Biochemist: The target is thioredoxin from Bacteroidales: MGKLLVLIALCLDMTACSNSGESRQPEAAKAKGDVVEVLYFHGKQRCATCIAIEKYTKELLAAQYGAQQRDSMLVFRNVDLTEEKQLADKYEVTWSSLVVVDHNADGSEKPVNMTDFAFRNARKSPDKFKAGLARQIDEMLKD

The starting binder is a nanobody, numbered sequentially along its chain: EVQLVESGGGVVQPGGSLRLSCVASRITFSIILMAWYRQTPGNQRDWLATILLNGRTKYADSVKGRFTVSRDNAKNTVYLQMNSLRPEDTALYYCRDNIWGYWGQGTLVTVSS

The predicted pose of the binder on its target:
């Protein structure tokens, strides 16, 4: 009789599969409410490197992240800085920038600014650009 | 510019149920990551539940098992079904678009006898 508290604690550990009906079973243990957002900011004038960053980002996402985009785990946004000033201010962006954001279920965010990497690589080394962007996306999707 | 409007708040007895709605309008994008929060006077807004566009959900421990979030994508509407309500659930309830950071105006829930 005296160890009912221990039994109650063990029963609580067992409740994962007895979740409410429409709220479904717990999402996979690794699954989060996370959404990865790929933000490409640009001005009205588009330089050759700016165009390359957009092109190769879209190519990567179409080639490797179709399922994630379809499931809304990954969102791409092509942002005109002059029209979306609040968004640009939020990420402290004043010129062409590539920012990847991990959005957590509780509303917290983890932005990673990849602008320098993108400008160094997108035109001269597109495969390196795609690989580095994919690594960043995969890391955010994993955690 | 996005507008989020909550409704369905009111006065209910302990043990009762309420269903809140959050309608999104004036949107130029899909409402992808929607969440419910609540706030009591003098305190920060507490996260309660989140629902993704594809229907996946997450809950704060304080409401898991009692509250259920759902969505109707055709209506740009998110719902919070609140069951087994307690006096400590009395608060202003807000929906939020957690991608874009927009808040609704809030709807008041009072749980009292």
């Amino acid at each position: 009789m005296g160890k009912l508290l221990v039994l109650i604690a063990l029963c609580l550990d067992m409740t994962a599969c007895s979740n409410s009906g429409e709220s479904r079973q717990p999402e996979a243990a690794k699954a989060k409410g996370d959404v990865v957002e790929v933000l490409y900011f640009h001005g009205k004038q588009r330089c050759a490197t700016c165009i390359a960053i957009e092109k190769y980002t879209k190519e990567l996402l179409a080639a490797q992240y179709g399922a994630q985009q379809r499931d809304s785990m990954l969102v791409f946004r092509n942002v005109d800085l002059t029209e979306e000033k609040q968004l640009a201010d939020k990420y402290e962006v004043t010129w062409s920038s590539l920012v990847v954001v991990d959005h957590n279920a509780d509303g917290s965010e983890k932005p990673v600014n990849m602008t320098d990497f993108a400008f160094r690589n997108a035109r001269k080394s597109p495969d390196k650009f795609k690989a580095g962007l994919a690594r960043q996306i995969d890391e955010m999707l994993k955690d | 510019e996005v507008q989020l409007v909550e409704s369905g708040g009111g006065v209910v007895q302990p043990g009762g149920s309420l269903r809140l709605s959050c309608v999104a309008s004036r949107i130029t994008f899909s409402i992808i990551l929607m969440a419910w929060y609540r706030q009591t006077p003098g305190n920060q807004r507490d996260w309660l539940a989140t629902i993704l566009l594809n229907g996946r959900t997450k809950y704060a421990d304080s409401v898991k098992g009692r509250f259920t979030v759902s969505r109707d994508n055709a209506k740009n509407t998110v719902y919070l079904q609140m069951n087994s309500l307690r006096p400590e659930d009395t608060a202003l309830y807000y929906c939020r678009d957690n991608i874009w950071g927009y808040w609704g105006q809030g709807t008041l829930v009072t749980v009292s006898s």

Structural biologist: All structures and binding outcomes here are predicted, not measured.

Biochemist: What does L33→Q do in the binder's CDR1?

Structural biologist: By the model, that design is less likely to bind. L33 rests against target V35, whereas glutamine only brushes V35, H103, N104 and A105 as the binder repositions. It probably gives up a hydrophobic contact without finding a polar partner. The starting design remains the reference for comparison.

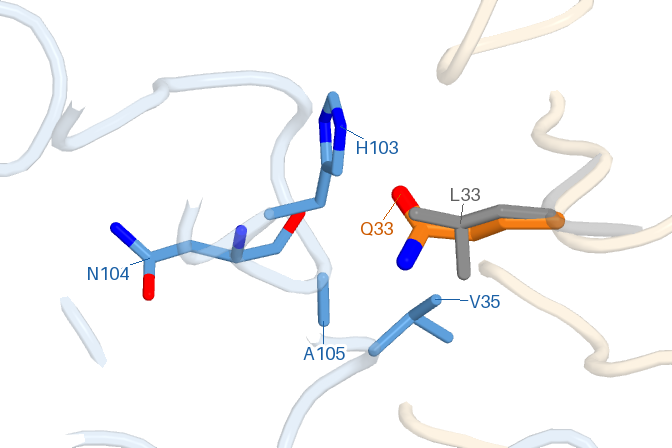
L33→Q beside target V35, H103, N104 and A105, with the old side chain gray, the new one orange and target residues blue. The close-ups each come from a single predicted structure, whose polar contacts are dashed; the description keeps to bonds found in a majority of the models.

Biochemist: And I99→L, in CDR3?

Structural biologist: The model makes this design more likely to bind, so it becomes the reference. Isoleucine lies against target V35 and H103; leucine keeps H103 and meets E37 instead, in an adjusted pose. Branching farther from the backbone may suit these strand residues better.

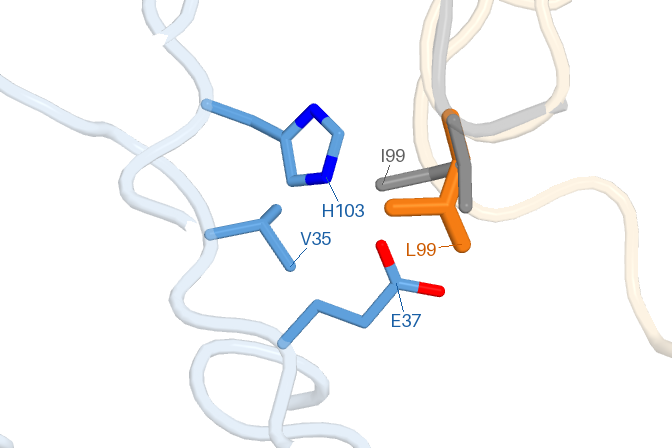
I99→L with target V35, E37 and H103.

Biochemist: How does L33→Q fare with L99 in place?

Structural biologist: It is much less likely to bind, by the model. In this reference L33 touches both V35 and H103 of the target. Glutamine keeps only V35 and the binder moves, so again the amide seems a poor trade for a nonpolar contact.

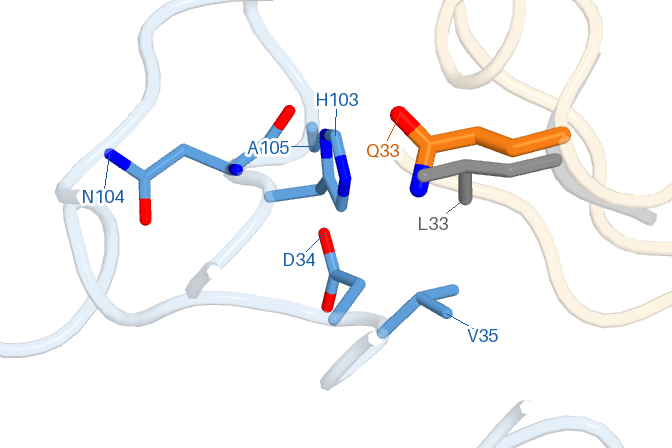
L33→Q among target D34, V35, H103, N104 and A105.

Biochemist: What about R56→N in CDR2?

Structural biologist: Binding becomes less likely in the prediction. R56 only grazes target M73, and the shorter, neutral asparagine makes no lasting contact as the pose changes. Such a faint contact does little to explain the loss.

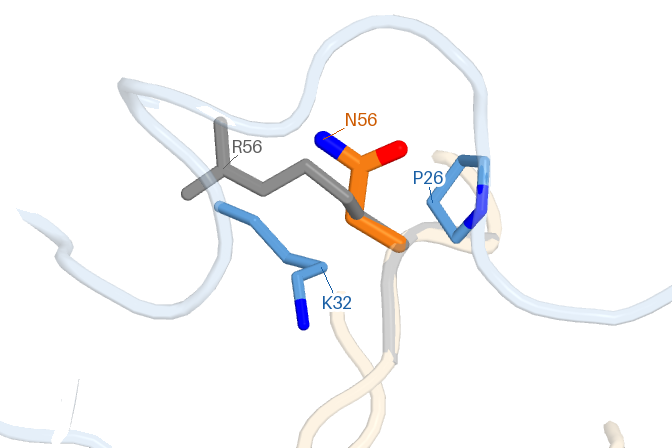
R56→N with target P26 and K32.

Biochemist: Suppose the substitution is L33→R.

Structural biologist: The design is far less likely to bind, by the model, which cannot place it reliably on the target. A long, charged side chain presumably fits badly where leucine meets target V35 and H103. The reference still carries only I99→L.

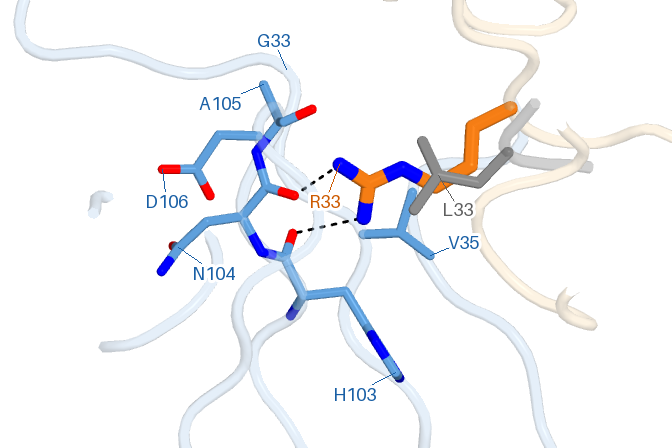
L33→R with target G33, V35, H103, N104, A105 and D106.

Biochemist: What happens with S30→R, L33→Q and W100→R together?

Structural biologist: This design is more likely to bind, by the model, and all three substitutions enter the reference. S30 has no steady partner, while R30 brushes target S72. Q33 trades leucine's nonpolar contacts for hydrogen bonds to the backbone of target G33 and H103. W100 leans on target R77; R100 forms a salt bridge with E37 and touches L87, though it sits near R77's like charge. Elsewhere, binder N98 gains a hydrogen bond to the A105 backbone, and L99 moves from E37 to V35.

No single substitution can take the credit. Since Q33 alone is unfavorable, its value appears to depend on the changes around it.

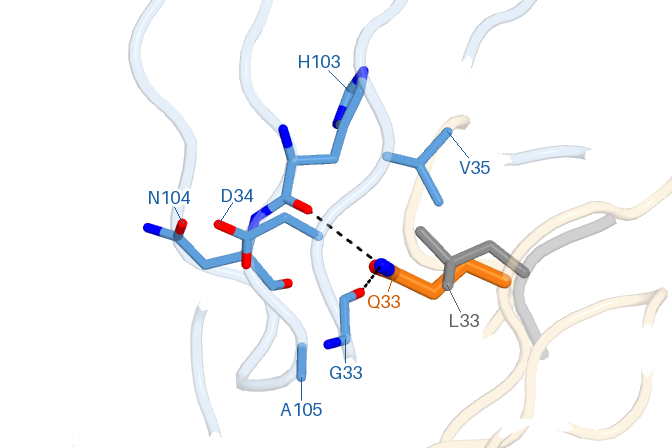
L33→Q with target G33, D34, V35, H103, N104 and A105.

Biochemist: And I31→L, back in CDR1?

Structural biologist: The prediction has it more likely to bind, and L31 is carried forward. Neither side chain steadily touches the target. Binder L52 gains contact with target M73, while N98 loses its A105 bond and L99 leaves V35. The effect may come through loop shape, but the contacts don't settle it.

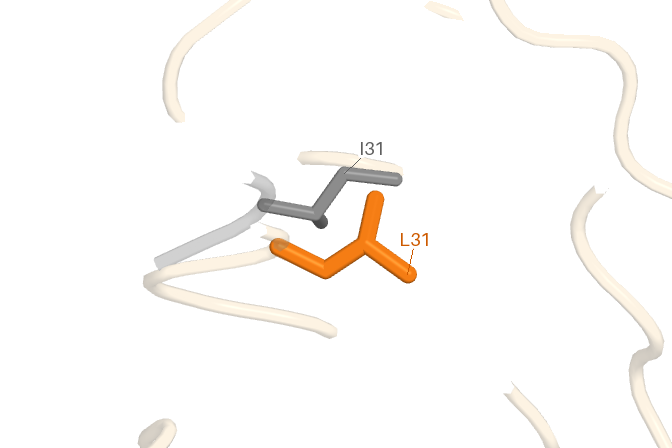
I31→L, with no target residue close enough to draw.

Biochemist: What does N98→T do in CDR3?

Structural biologist: It leaves the design much less likely to bind, by the model, with no trustworthy placement. N98 only skims target A105, D106, G107 and E109. Threonine branches close to the backbone and might disturb CDR3, but that is conjecture.

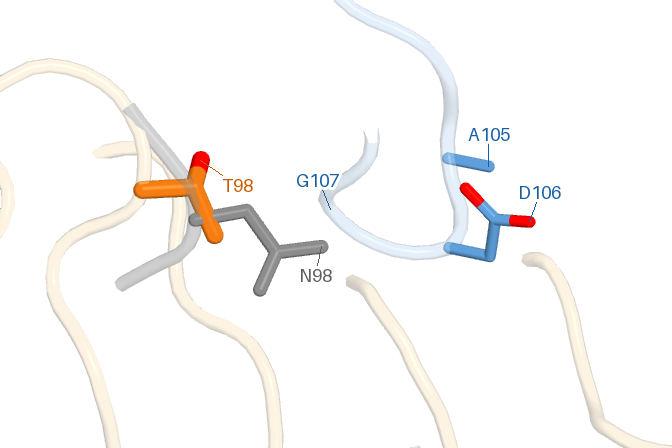
N98→T near target A105, D106 and G107.

Biochemist: How about I32→V, N98→Y and R100→Q?

Structural biologist: By the model, binding is far less likely, and no dependable complex emerges. Valine shortens a side chain that sits against target V35, S72 and V75. Tyrosine adds bulk near the A105 loop, and glutamine removes the charge that pairs with E37. Any of these could contribute.

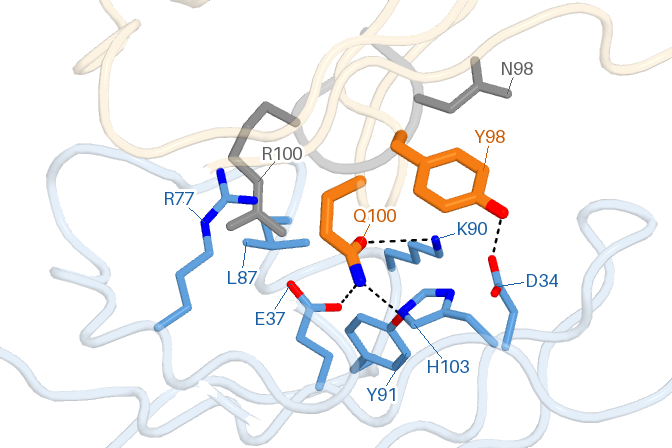
R100→Q and N98→Y with target D34, E37, R77, L87, K90, Y91 and H103.

Biochemist: What comes of R30→Y?

Structural biologist: That design is less likely to bind, by the model. Arginine's light touch on target S72 disappears, and tyrosine finds no steady partner. Binder N54 also loses a hydrogen bond to target D71, so position 30 may help position its neighbors indirectly.

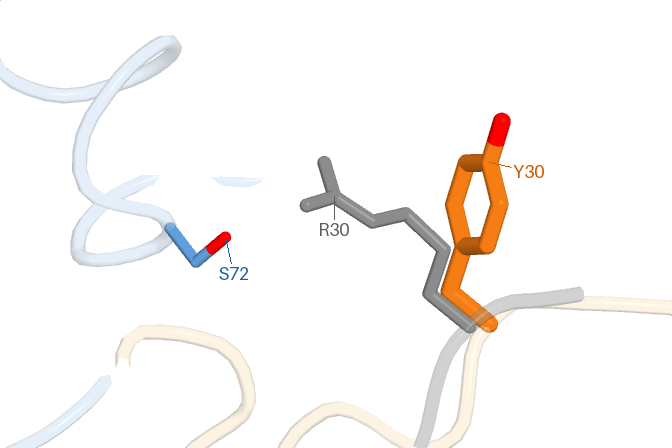
R30→Y beside target S72.

Biochemist: And L53→P, in CDR2?

Structural biologist: The model rates it much less likely to bind. Proline keeps leucine's contact with target S72 and adds V35, but the binder reorients. Its I32 loses V35 and V75, and L52 loses V35. New contacts from N54 to M73 and N98 to the A105 backbone evidently don't compensate. Proline's rigid backbone may pry the hydrophobic cluster apart.

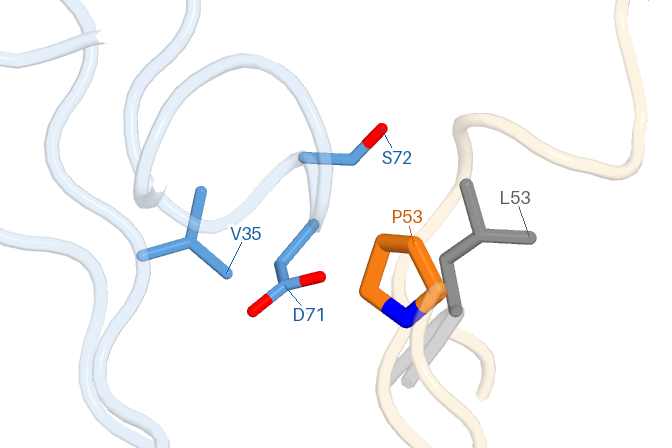
L53→P with target V35, D71 and S72.

Biochemist: What about R96→T at the base of CDR3?

Structural biologist: Predicted binding is far less likely. R96 just reaches target G107, and threonine has no steady contact. In the altered pose, binder Q33 and N98 gain bonds to the backbone of N104 and A105, and R100 presses against R77. Meanwhile N54 loses its side-chain contacts with target D71. R96 may matter mainly for supporting the loop.

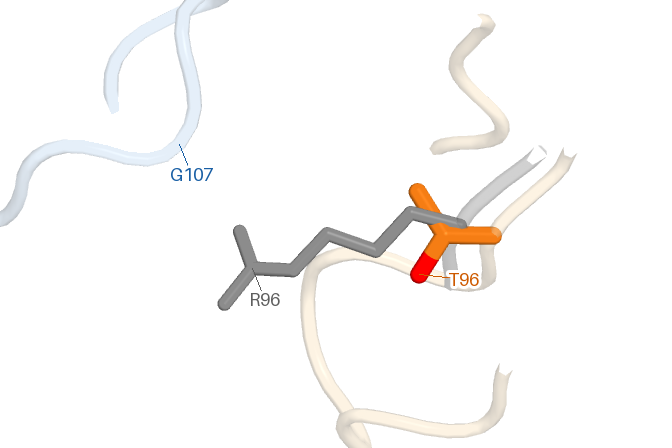
R96→T near target G107.

Biochemist: Take R96→E, N98→F and R100→N together.

Structural biologist: The design is much less likely to bind, by the model, and its position on the target is unresolved. These changes reverse a charge near target G107, put a ring by the A105 loop and remove the partner for E37. CDR3 turns from positive toward negative near several acidic target residues, a plausible cost, though the individual effects are inseparable.

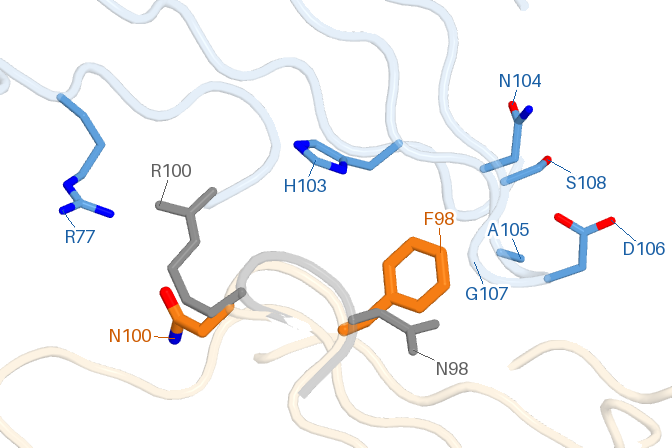
N98→F and R100→N laid onto the reference pose, with target R77, H103, N104, A105, D106, G107 and S108.

Biochemist: How do I32→Y, N54→Q and L99→D fare?

Structural biologist: They make binding far less likely in the model, which offers no reliable arrangement to inspect. Tyrosine may crowd the space I32 fills by target V35, S72 and V75. Glutamine lengthens the amide that bonds to D71, and aspartate replaces the nonpolar contact on H103 with a negative charge near E37. Which matters most is unknown.

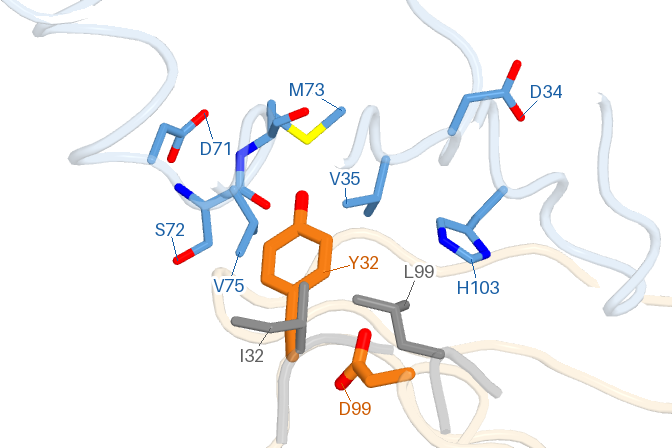
I32→Y and L99→D laid onto the reference pose, with target D34, V35, D71, S72, M73, V75 and H103.

Biochemist: And I32→R with R56→K and L99→I?

Structural biologist: This design is much less likely to bind, by the model. R32 gives up isoleucine's contacts and brings a positive charge near target R77. K56 loses the faint touches on G33 and M73, while I99 keeps H103. As the binder shifts, Q33 gains a bond to the N104 backbone, but L52 leaves V35 and M73, and N54 loses a bond to D71. Repulsion at R32 is a reasonable suspect, though it isn't isolated.

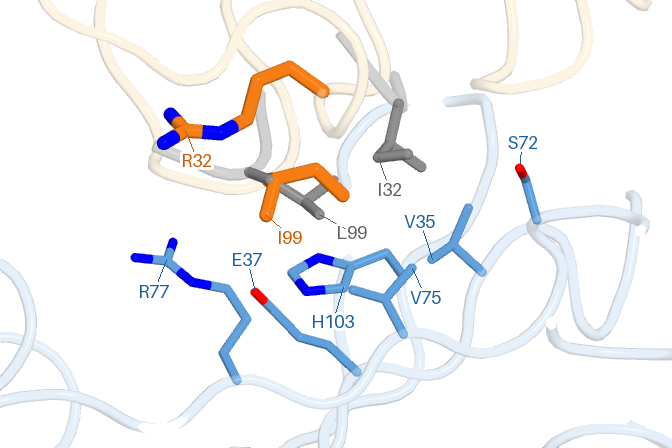
L99→I and I32→R with target V35, E37, S72, V75, R77 and H103.

Biochemist: What does Q33→Y do?

Structural biologist: By the model, it makes the design far less likely to bind. Glutamine bonds to the backbone of target H103. Tyrosine instead bonds to D34 and the A105 backbone, and lies against D34, V35, H103 and N104. Binder L99 gains E37, but I32 loses V35, L52 loses M73 and L53 loses S72. The ring seems to win its contacts at its neighbors' expense.

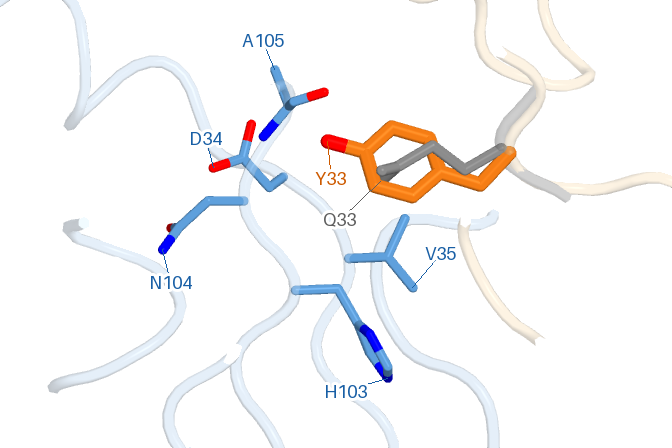
Q33→Y with target D34, V35, H103, N104 and A105.

Biochemist: What if Q33→L, L99→I and R100→W restore those starting residues?

Structural biologist: The result is much less likely to bind than the reference, by the model. L33 and I99 regain target V35, I99 keeps H103, and W100 rests on R77. The H103 backbone bond and E37 salt bridge vanish, and in the changed pose L52 loses M73 and N54 fits less closely against D71. So R30 and L31 are not enough by themselves.

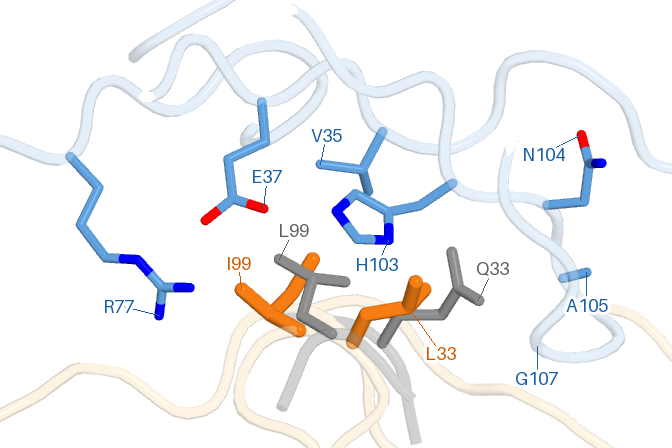
L99→I and Q33→L with target V35, E37, R77, H103, N104, A105 and G107.

Biochemist: And L99→Y?

Structural biologist: The model finds it less likely to bind. Tyrosine keeps target H103 and adds contact and a hydrogen bond with E37, while binder N98 bonds to the A105 backbone. However, the binder moves, L52 loses V35 and M73, and N54 loses a bond to D71. The larger side chain probably displaces CDR2.

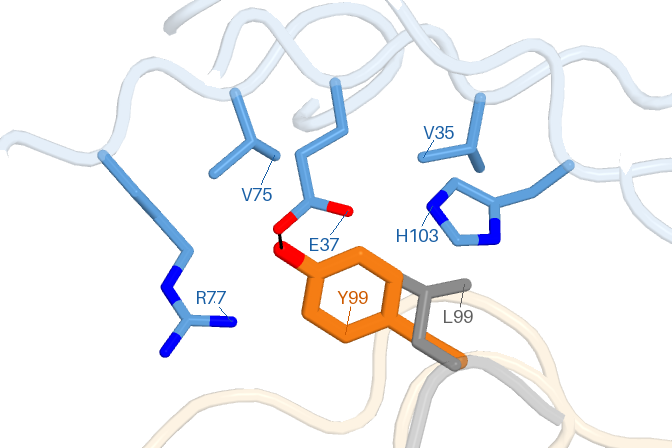
L99→Y with target V35, E37, V75, R77 and H103.

Biochemist: Which design comes out best overall?

Structural biologist: The reference carrying S30→R, I31→L, L33→Q, I99→L and W100→R. By the model it is far more likely to bind than the start, and its interface is predicted with confidence.

Its sequence is: EVQLVESGGGVVQPGGSLRLSCVASRITFRLIQMAWYRQTPGNQRDWLATILLNGRTKYADSVKGRFTVSRDNAKNTVYLQMNSLRPEDTALYYCRDNLRGYWGQGTLVTVSS

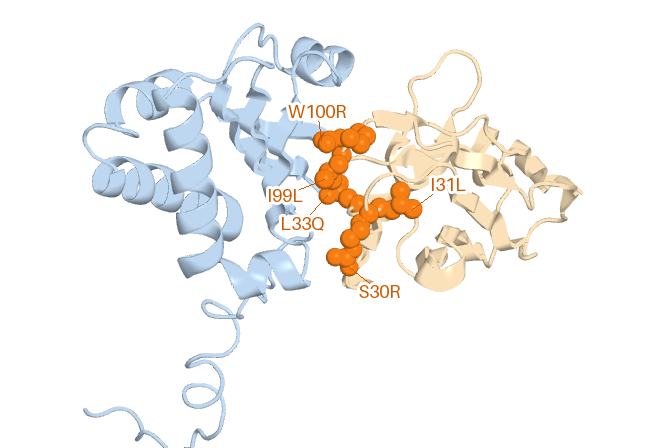
The final complex, with the target pale blue, the binder pale orange and the side chains that differ from the start as orange spheres.

Biochemist: So what does this target want from a binder?

Structural biologist: The predictions favor medium-sized aliphatic side chains over the target's V35, S72, M73 and V75, supplied by binder I32, L52 and L53, with L99 against H103. Polar contacts surround them: binder N54 bonds to D71, Q33 to the H103 backbone, and Y37, W47 and T50 to the backbone of A105 and D106. Binder R100 pairs with E37 despite nearby R77. Q33 and R100 are favored as part of a set with R30, and glutamine alone does worse than leucine.

The predictions also favor keeping binder R30, L31, R56, R96 and N98, although they touch the target lightly or not at all. They disfavor arginine or tyrosine at 33, proline at 53 and tyrosine at 99. Designs with a bulky or charged residue at 32 also fare poorly, though always alongside other substitutions. Above all, avoid gaining a local contact at the cost of the hydrophobic cluster or the hold on D71.